# Design review: a minibinder for a putative zinc ribbon protein

The target is a putative zinc ribbon domain-containing protein from unclassified Bacteroidota, and the sequence used here may be just one domain of it.

Target sequence: MEKQICQSCGITLTEENKGLNADKSQNEEYCHYCFNYGEFTEPKMTLDLQIKKLSEMAISNFNLSEDEALTMAKKTLPKLKRWQH

The starting minibinder, 92 residues long: KKKLSDRKREARERLAEMKREFQRFAAESDDDEDDDGDFSDEEILRIIDKFIEALEDRDGGLTEFELDFALSPIEQIILPIIAARRKKKKKQ

Co-folded model of the target and the binder:
């Protein structure tokens, strides 16, 4: 079965990390780090900033090289619903 | 609620499983025609190993977000490659 991923940051959605809609039901598209009570937690976030943020985490916490981290983020993040029109 | 060490171990085990599946369906041809052109097979294996090492059972270091992060980009890149290669193998 295909796993659901957060359409803002790309993490795998679980029962514990889903964000909440305005009516407090679970949101099936965004995690609680990105979405809370019907609103994005960082409403001014952009795709470029999200790439930078997650690339820096991959470097510092997972020891990826800068090239590896940027390539991975640029491959996975632009496809997410939040960043598409 | 699972302990952080249990979550790390489970993530490492899943990464190891994905690594084994990726190696099982590694391209036997000299041609790296996979559309993912962004990473060679060797680069993919190195990245998986880096994620596994970061998830070693040590106290501290990673937040719950970082643990949630650890598998998803690998799965997004690797599982489509495995699926495509598996389909080729079945047709042979």
């Amino acid at each position: 079965m295909e796993k659901q991923i957060c359409q803002s940051c790309g993490i795998t959605l679980t029962e514990e990390n889903k964000g909440l809609n305005a009516d407090k039901s679970q949101n099936e598209e965004y995690c609680h780090y990105c979405f809370n009570y019907g609103e994005f937690t960082e409403p001014k976030m952009t795709l470029d900033l999200q790439i930078k943020k997650l690339s820096e985490m991959a470097i510092s916490n997972f020891n990826l090289s800068e090239d590896e981290a940027l390539t991975m983020a640029k491959k996975t993040l632009p496809k997410l619903k939040r960043w598409q029109h | 609620k699972k302990k952080l060490s249990d979550r790390k171990r489970e993530a490492r085990e899943r990464l190891a499983e994905m690594k084994r599946e990726f190696q099982r369906f590694a391209a036997e041809s000299d041609d790296d025609e996979d559309d993912d052109g962004d990473f060679s097979d060797e680069e993919i294996l190195r990245i998986i190993d880096k994620f596994i090492e970061a998830l070693e059972d040590r106290d501290g270091g990673l937040t719950e977000f970082e643990l949630d992060f650890a598998l998803s980009p690998i799965e997004q890149i690797i599982l489509p490659i495995i699926a495509a290669r598996r389909k080729k193998k079945k047709k042979q």

The site has a helical part, which includes M57, N61, F62, E68, T71, M72, K75 and T76, and a loop part, which includes K3, C9 through T12, Y33 and L64. Residue names like these always refer to the target, while binder residues are identified by position. The binder meets the site mainly through its second and third helices.

All structures and outcomes here are computed predictions about the interface, not measurements. Each mutant is built from, and compared with, the best design so far, called the incumbent.

## The nonpolar surfaces around F62 and I11

The first mutant carries F to T at position 51, A to V at position 54 and S to I at position 72. Originally, position 51 lies against F62, L64 and M72, position 54 touches F62, and position 72 hydrogen-bonds to the G10 backbone. With these mutations, predicted affinity falls sharply. The threonine makes no lasting contact, and the isoleucine touches G10 but cannot bond to it. Losing either the large nonpolar side chain or the hydroxyl could be responsible.

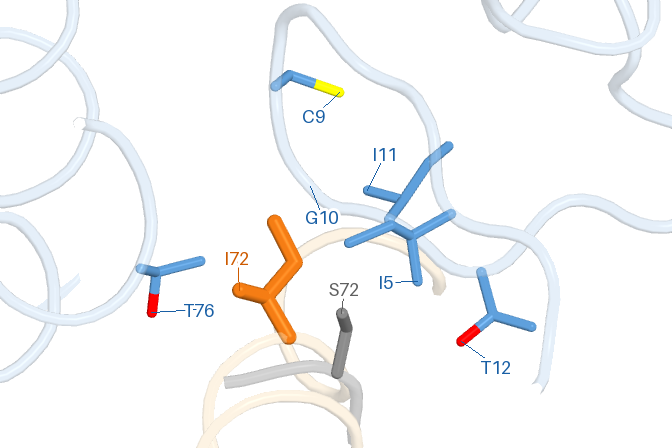
S to I at position 72 near G10, I11 and T12, with the old side chain gray, the new one orange and target residues blue. Only one of the repeated predictions is pictured each time, with dashes for its possible hydrogen bonds; some don't hold up in repeat predictions, and the text doesn't count them.

Next come F to I at position 39, which rests on T71 and M72, and F to L at position 65, which spans C9, I11, Y33, L54 and M57. Modelled binding resembles that of the incumbent, which stays. The isoleucine touches T71 and K75, and the leucine keeps I11 and Y33, so neither aromatic ring seems essential.

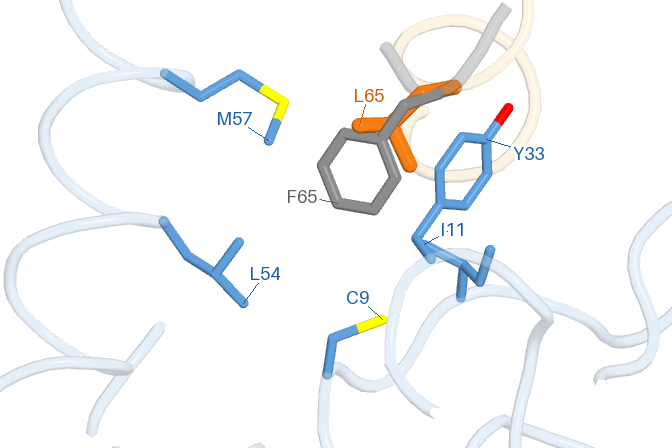
F to L at position 65, with C9, I11, Y33, L54 and M57.

Another mutant combines S to K at position 5, F to K at position 39 and E to L at position 66. The serine has no stable contact, the phenylalanine meets T71 and M72, and the glutamate touches M57 and hydrogen-bonds to N61. This mutant is predicted to bind less avidly than the incumbent. Neither lysine engages the target, and the leucine lies against N61 and F62. The contacts do not single out a cause.

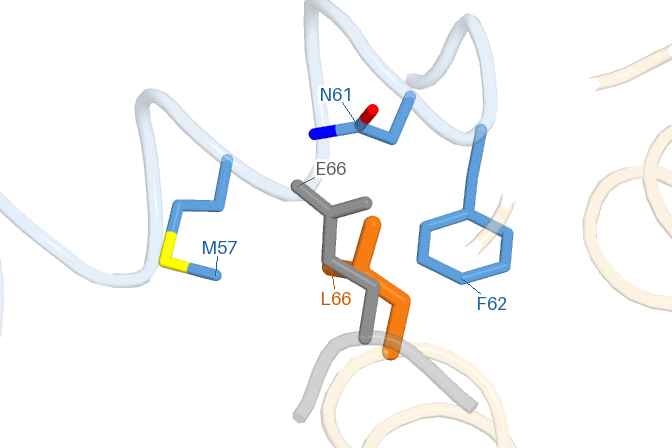
E to L at position 66, beside M57, N61 and F62.

D to E at position 36, F to M at position 51 and E to T at position 66 alter residues that respectively graze K75, cover F62, L64 and M72, and bond to N61. Per the model, they probably do not alter affinity, and the starting design remains. The methionine keeps only F62, and the threonine touches N61 and F62. The N61 hydrogen bond appears dispensable, and a flexible nonpolar residue seems adequate at position 51.

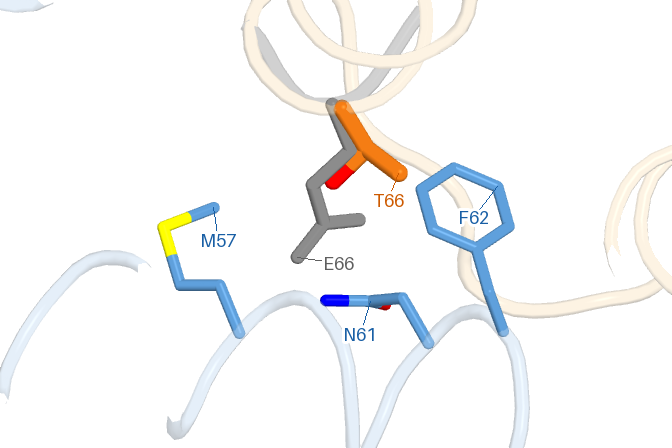
E to T at position 66, beside M57, N61 and F62.

## The third helix and the C9 to T12 loop

Three mutations fall in the third helix: D to N at position 68, P to H at position 73 and I to L at position 77. The aspartate touches I11 and bonds to N17, the proline touches M72, and the isoleucine meets M72, K75 and T76. The set is worth a look, because it improves predicted binding, and it becomes the incumbent.

The asparagine now bonds to the T12 backbone. The histidine bonds to both the C9 backbone and T76, bridging the two parts of the site, while the leucine retains only K75. These bonds plausibly help, as may removing a proline from a helix, but no mutation can be credited alone.

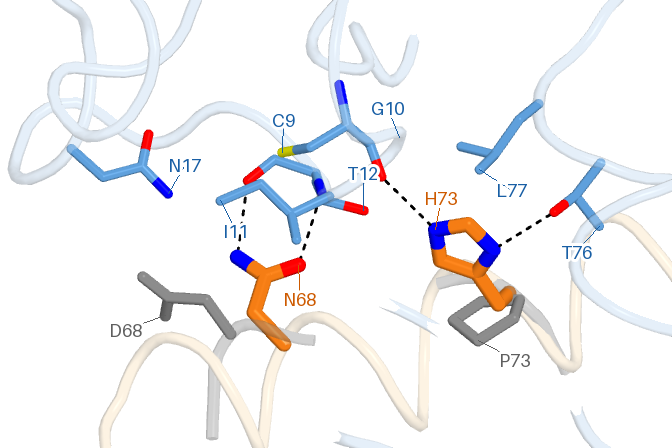
D to N at position 68 and P to H at position 73, with C9 through T12, N17 and T76.

On that background come A to S at position 54, F to L at position 65 and N to P at position 68. The alanine touches F62, the phenylalanine covers C9, I11, Y33 and L54, and the asparagine bonds to T12. Computed affinity falls. The serine still meets F62, but the leucine keeps only Y33 and the proline only I11. Since leucine was tolerated earlier, suspicion rests more on the proline, which cannot donate a hydrogen bond, or on the polar serine.

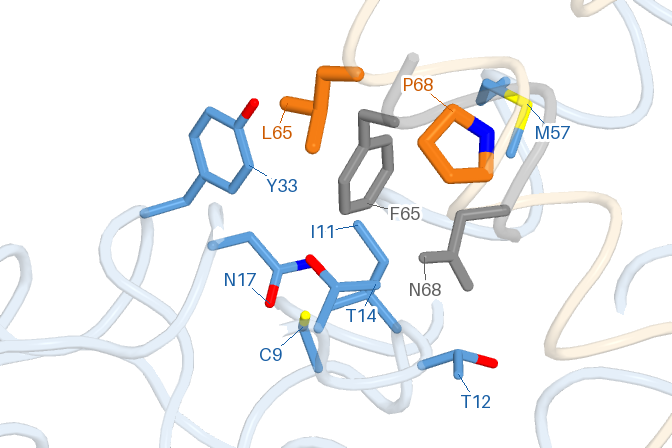
F to L at position 65 and N to P at position 68, near I11, T12 and Y33.

A to F at position 54 is paired with S to P at position 72, replacing a small contact with F62 and a serine that bonds to G10 and T12. Predicted binding trails that of the incumbent by a wide margin. The phenylalanine reaches N61 and F62, while the proline keeps I11 but neither bond. Lost bonds, helix strain and crowding at F62 are all plausible causes.

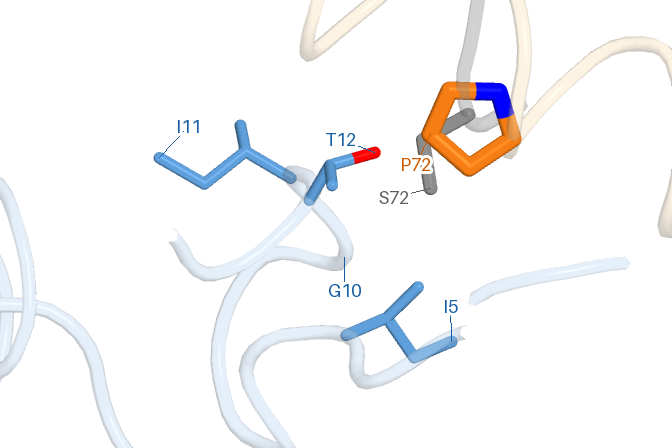
S to P at position 72, with I5, G10, I11 and T12.

The next mutant has F to Y at position 39, H to I at position 73 and L to E at position 77. In the incumbent, the phenylalanine meets E68, T71 and M72, the histidine bridges C9 and T76, and the leucine touches K75. The mutant is expected to bind less avidly. The tyrosine only skims the target, and the isoleucine shifts to F62 and M72. The glutamate gains a salt bridge to K75 and a bond to T76, apparently too little to offset the losses.

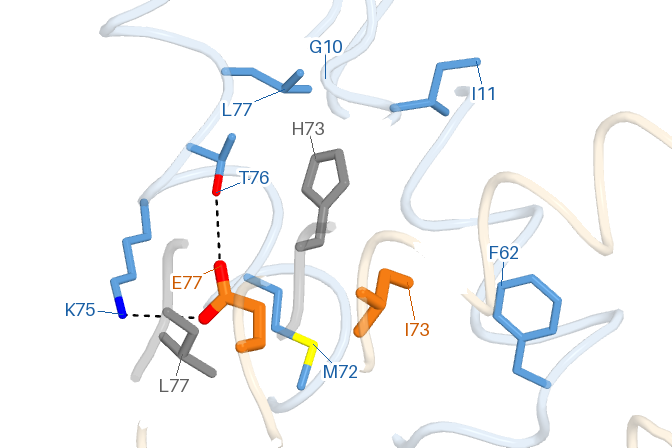
H to I at position 73 and L to E at position 77, with F62, M72, K75 and T76.

## The F62 patch and the charges at K3, E68 and K75

I to R at position 47, F to M at position 65 and E to Q at position 75 change, respectively, a contact with E68, a ring against I11 and Y33, and a salt bridge to K3. Per the model, they probably lower affinity greatly. The binder cannot be placed reliably, so there are no contacts to explain the result.

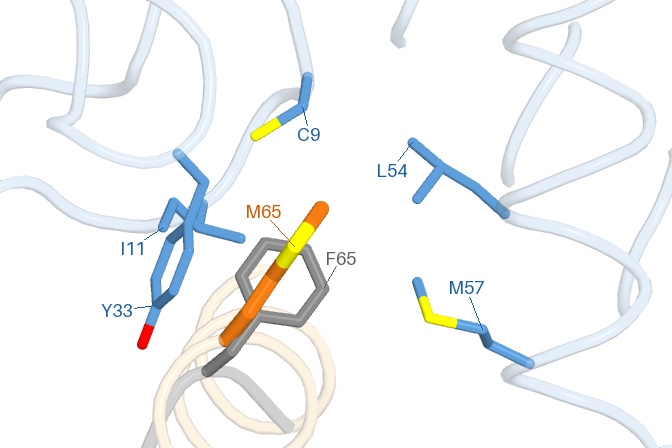
F to M at position 65, with C9, I11, Y33, L54 and M57.

R to S at position 14, F to R at position 51 and E to D at position 64 come together. The old arginine sits near the like-charged K3, the phenylalanine covers F62, L64 and M72, and the glutamate grazes Y33. This set deserves a look, because it severely impairs predicted binding. The repulsion at K3 disappears, but position 51 now puts a charge against nonpolar F62 and M72, a likely cost.

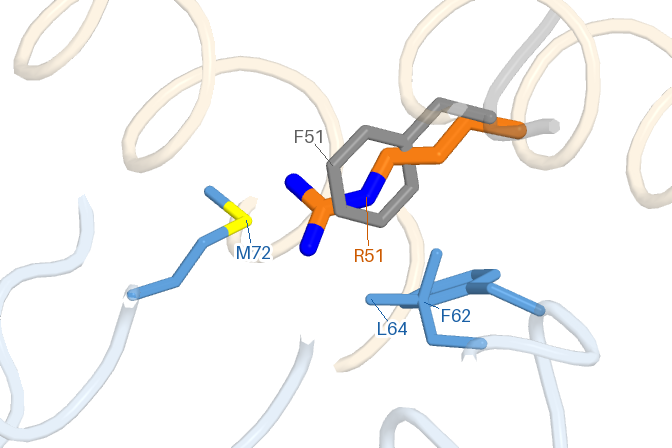
F to R at position 51, with F62, L64 and M72.

Another mutant brings D to W at position 36, A to Y at position 54 and Q to Y at position 76. The aspartate grazes K75, the alanine touches F62, and the glutamine bonds to the G10 backbone. Modelled affinity drops steeply. All three rings find contacts, with position 76 reaching I5, T76 and K79, but positions 72 and 76 both lose their bonds to G10. Added bulk seems a poor substitute for that close polar fit.

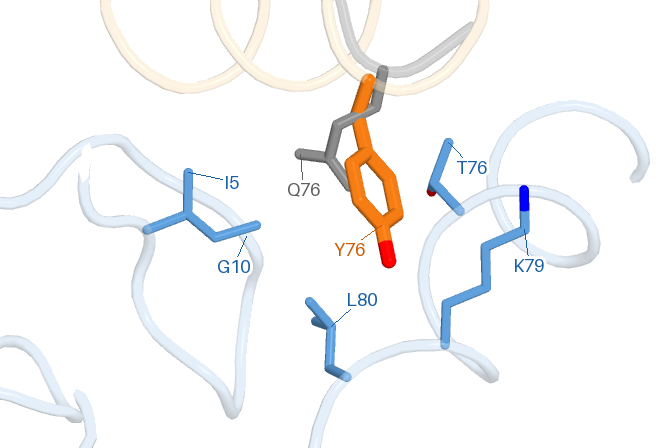
Q to Y at position 76, with I5, G10, T76, K79 and L80.

I to K at position 47, F to Y at position 51 and E to H at position 66 replace residues lying on E68, on the F62 patch, and on M57, N61 and F62. Predicted binding lags far behind the incumbent's. The lysine forms a salt bridge with E68 and the histidine preserves the glutamate's contacts, but positions 39 and 51 lose M72. Added polarity at positions 47 and 51 is the likelier problem.

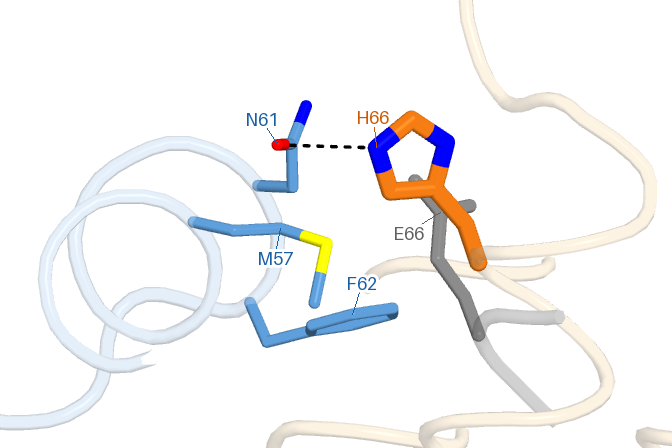
E to H at position 66, beside M57, N61 and F62.

Next are D to A at position 36, at the edge of K75; A to D at position 70, against F62; and E to R at position 75, paired with K3. This mutant is expected to bind much less avidly. Positions 36 and 75 disengage, and the aspartate sits against F62. Pressing a carboxylate onto an aromatic surface is probably costly, and arginine may also be repelled by K3.

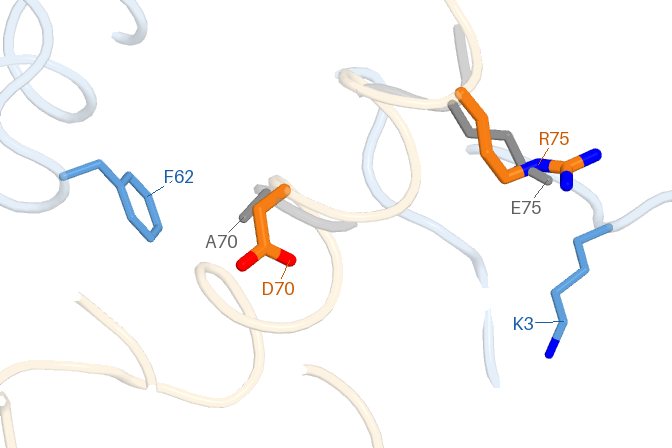
A to D at position 70 and E to R at position 75, with K3 and F62.

I to Q at position 47, N to R at position 68 and E to Q at position 75 act on the E68 contact, the T12 backbone bond and the K3 salt bridge. Per the model, affinity probably declines a great deal. Position 47 still touches E68, but the bond and the bridge are gone, and positions 39 and 51 again lose M72. The damage may be spread over both helices.

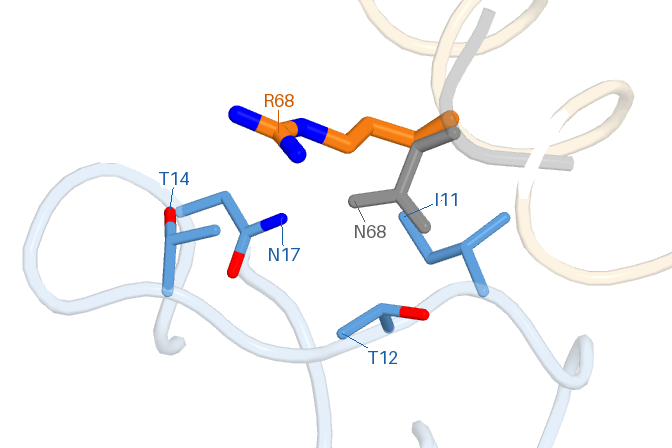
N to R at position 68, with I11, T12, T14 and N17.

L to N at position 62, a loop residue resting on N61 and F62, accompanies E to I at position 75, the partner of K3. The pair merits a look, because it leaves predicted binding about where it was, and the incumbent stands. Both new residues merely brush the target, which suggests that neither this loop contact nor the K3 salt bridge contributes much.

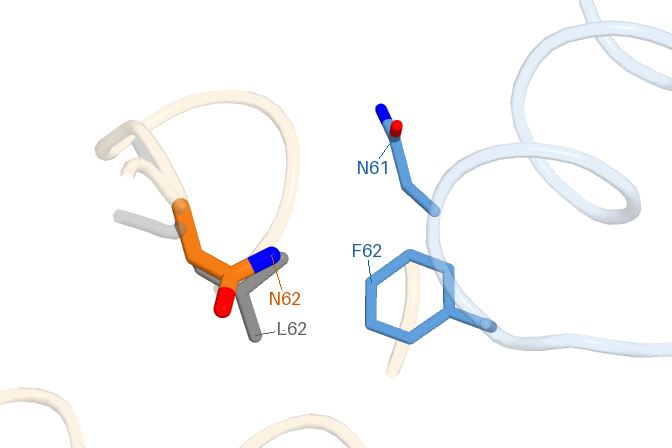
L to N at position 62, beside N61 and F62.

D to N at position 38, I to E at position 47 and F to Y at position 65 alter a salt bridge to K75, the E68 contact and the ring against I11 and Y33. With them, computed affinity falls a long way. The salt bridge is lost, while the tyrosine keeps most of the old contacts. The new glutamate lies close to E68, where repulsion is a likely contributor.

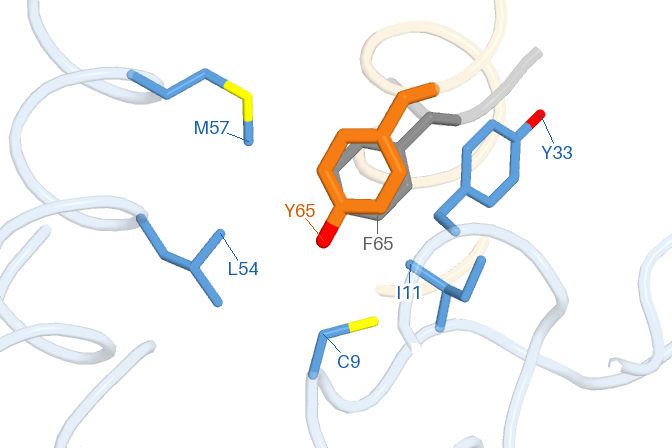
F to Y at position 65, with C9, I11, Y33, L54 and M57.

## Along the target helix from D67 to K79

E to M at position 43 changes a residue with no stable contact, and E to H at position 66 changes one that touches M57, N61 and F62. Predicted binding surpasses that of the incumbent, and both mutations are carried forward. The methionine settles on E68 and T71, and position 47 gains L64 and M72. The histidine keeps the same neighbors without the N61 bond. Swapping an acid near E68 for a nonpolar chain is a plausible explanation, though it is not tested alone.

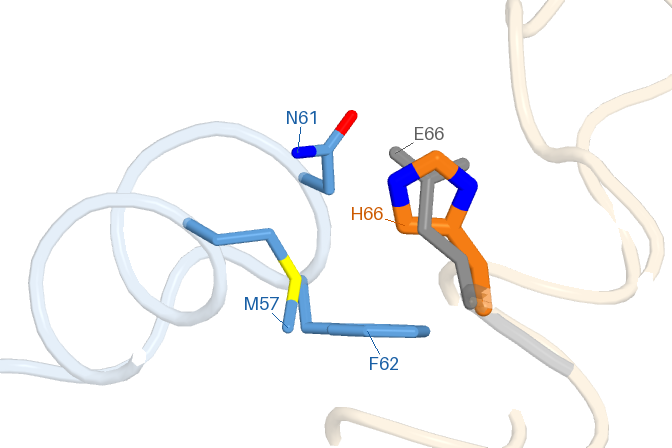
E to H at position 66, beside M57, N61 and F62.

F to K at position 39, S to M at position 40 and P to I at position 80 follow. Of the old residues, only the phenylalanine holds a steady contact, on T71 and K75. This mutant is predicted to bind more avidly and becomes the incumbent. The lysine does not engage, but the methionine takes over T71 and K75, and the isoleucine meets K75, T76 and K79. The gain may reflect wider coverage of this helix, along with the removal of another helical proline.

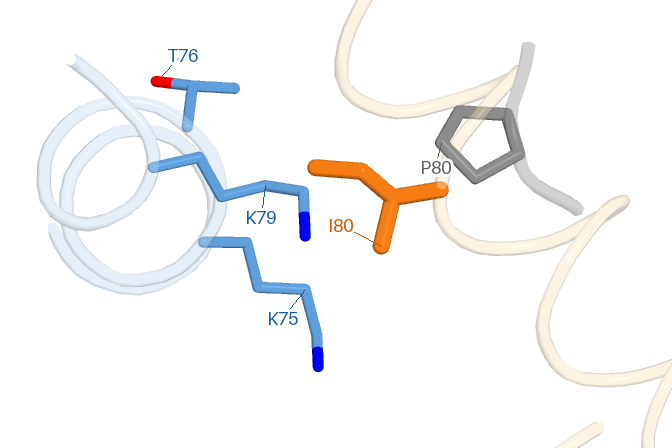
P to I at position 80, with K75, T76 and K79, and the old binder laid onto the new pose.

I to M at position 47, F to Y at position 65 and I to W at position 74 replace residues that respectively touch L64 and E68, touch I11 and Y33, and graze M72. Per the model, they probably reduce affinity greatly. The methionine and tyrosine keep the old contacts, the tryptophan finds none, and position 68 trades its hydrogen bond to T12 for one between backbones. These modest shifts do not clearly explain so large a loss.

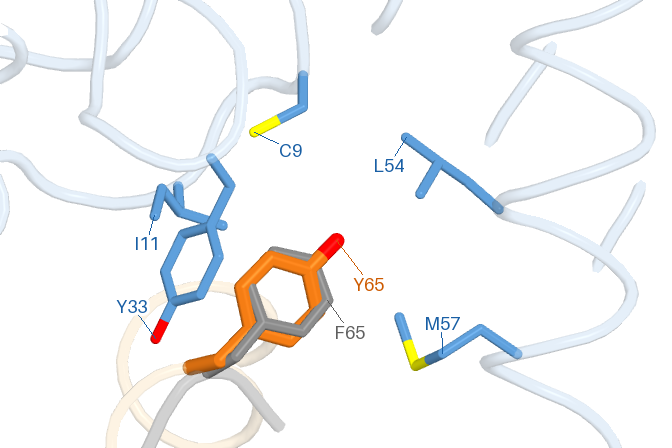
F to Y at position 65, with C9, I11, Y33, L54 and M57.

## The whole interface

The best design is the one that adds the mutations at positions 39, 40 and 80. It also inherits M at position 43, H at 66, N at 68, H at 73 and L at 77, and is predicted to bind far better than the start, with a confidently modelled interface.

Its sequence: KKKLSDRKREARERLAEMKREFQRFAAESDDDEDDDGDKMDEMILRIIDKFIEALEDRDGGLTEFHLNFALSHIEQLILIIIAARRKKKKKQ

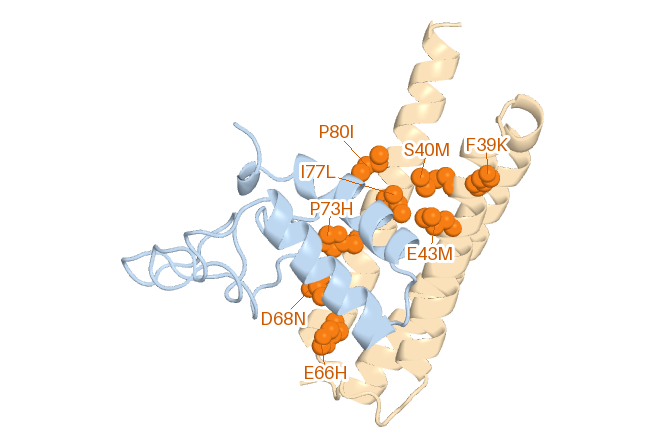
The final complex, with the target pale blue, the binder pale orange and side chains that differ from the start as orange spheres.

Against the target's helices, the predictions favor nonpolar side chains: M at positions 40 and 43, I at 47 and 80, and F or possibly M at 51. Alanine suits positions 54 and 70, beside F62. Against the loops, they favor F or possibly L at position 65, followed by residues that hydrogen-bond to the target's backbone: N at 68, S at 72, H at 73 and Q at 76. Positions 39, 62, 66 and 75 appear more forgiving. The salt bridges to E68 from positions 46 and 50, and the phenylalanine at 69, persist but are untested.

The predictions disfavor polar or charged residues at positions 47, 51 and 70, larger residues at 54, tyrosine at 65, and proline along the contact face of the third helix. Because every mutant changes several positions, each of these preferences remains an inference.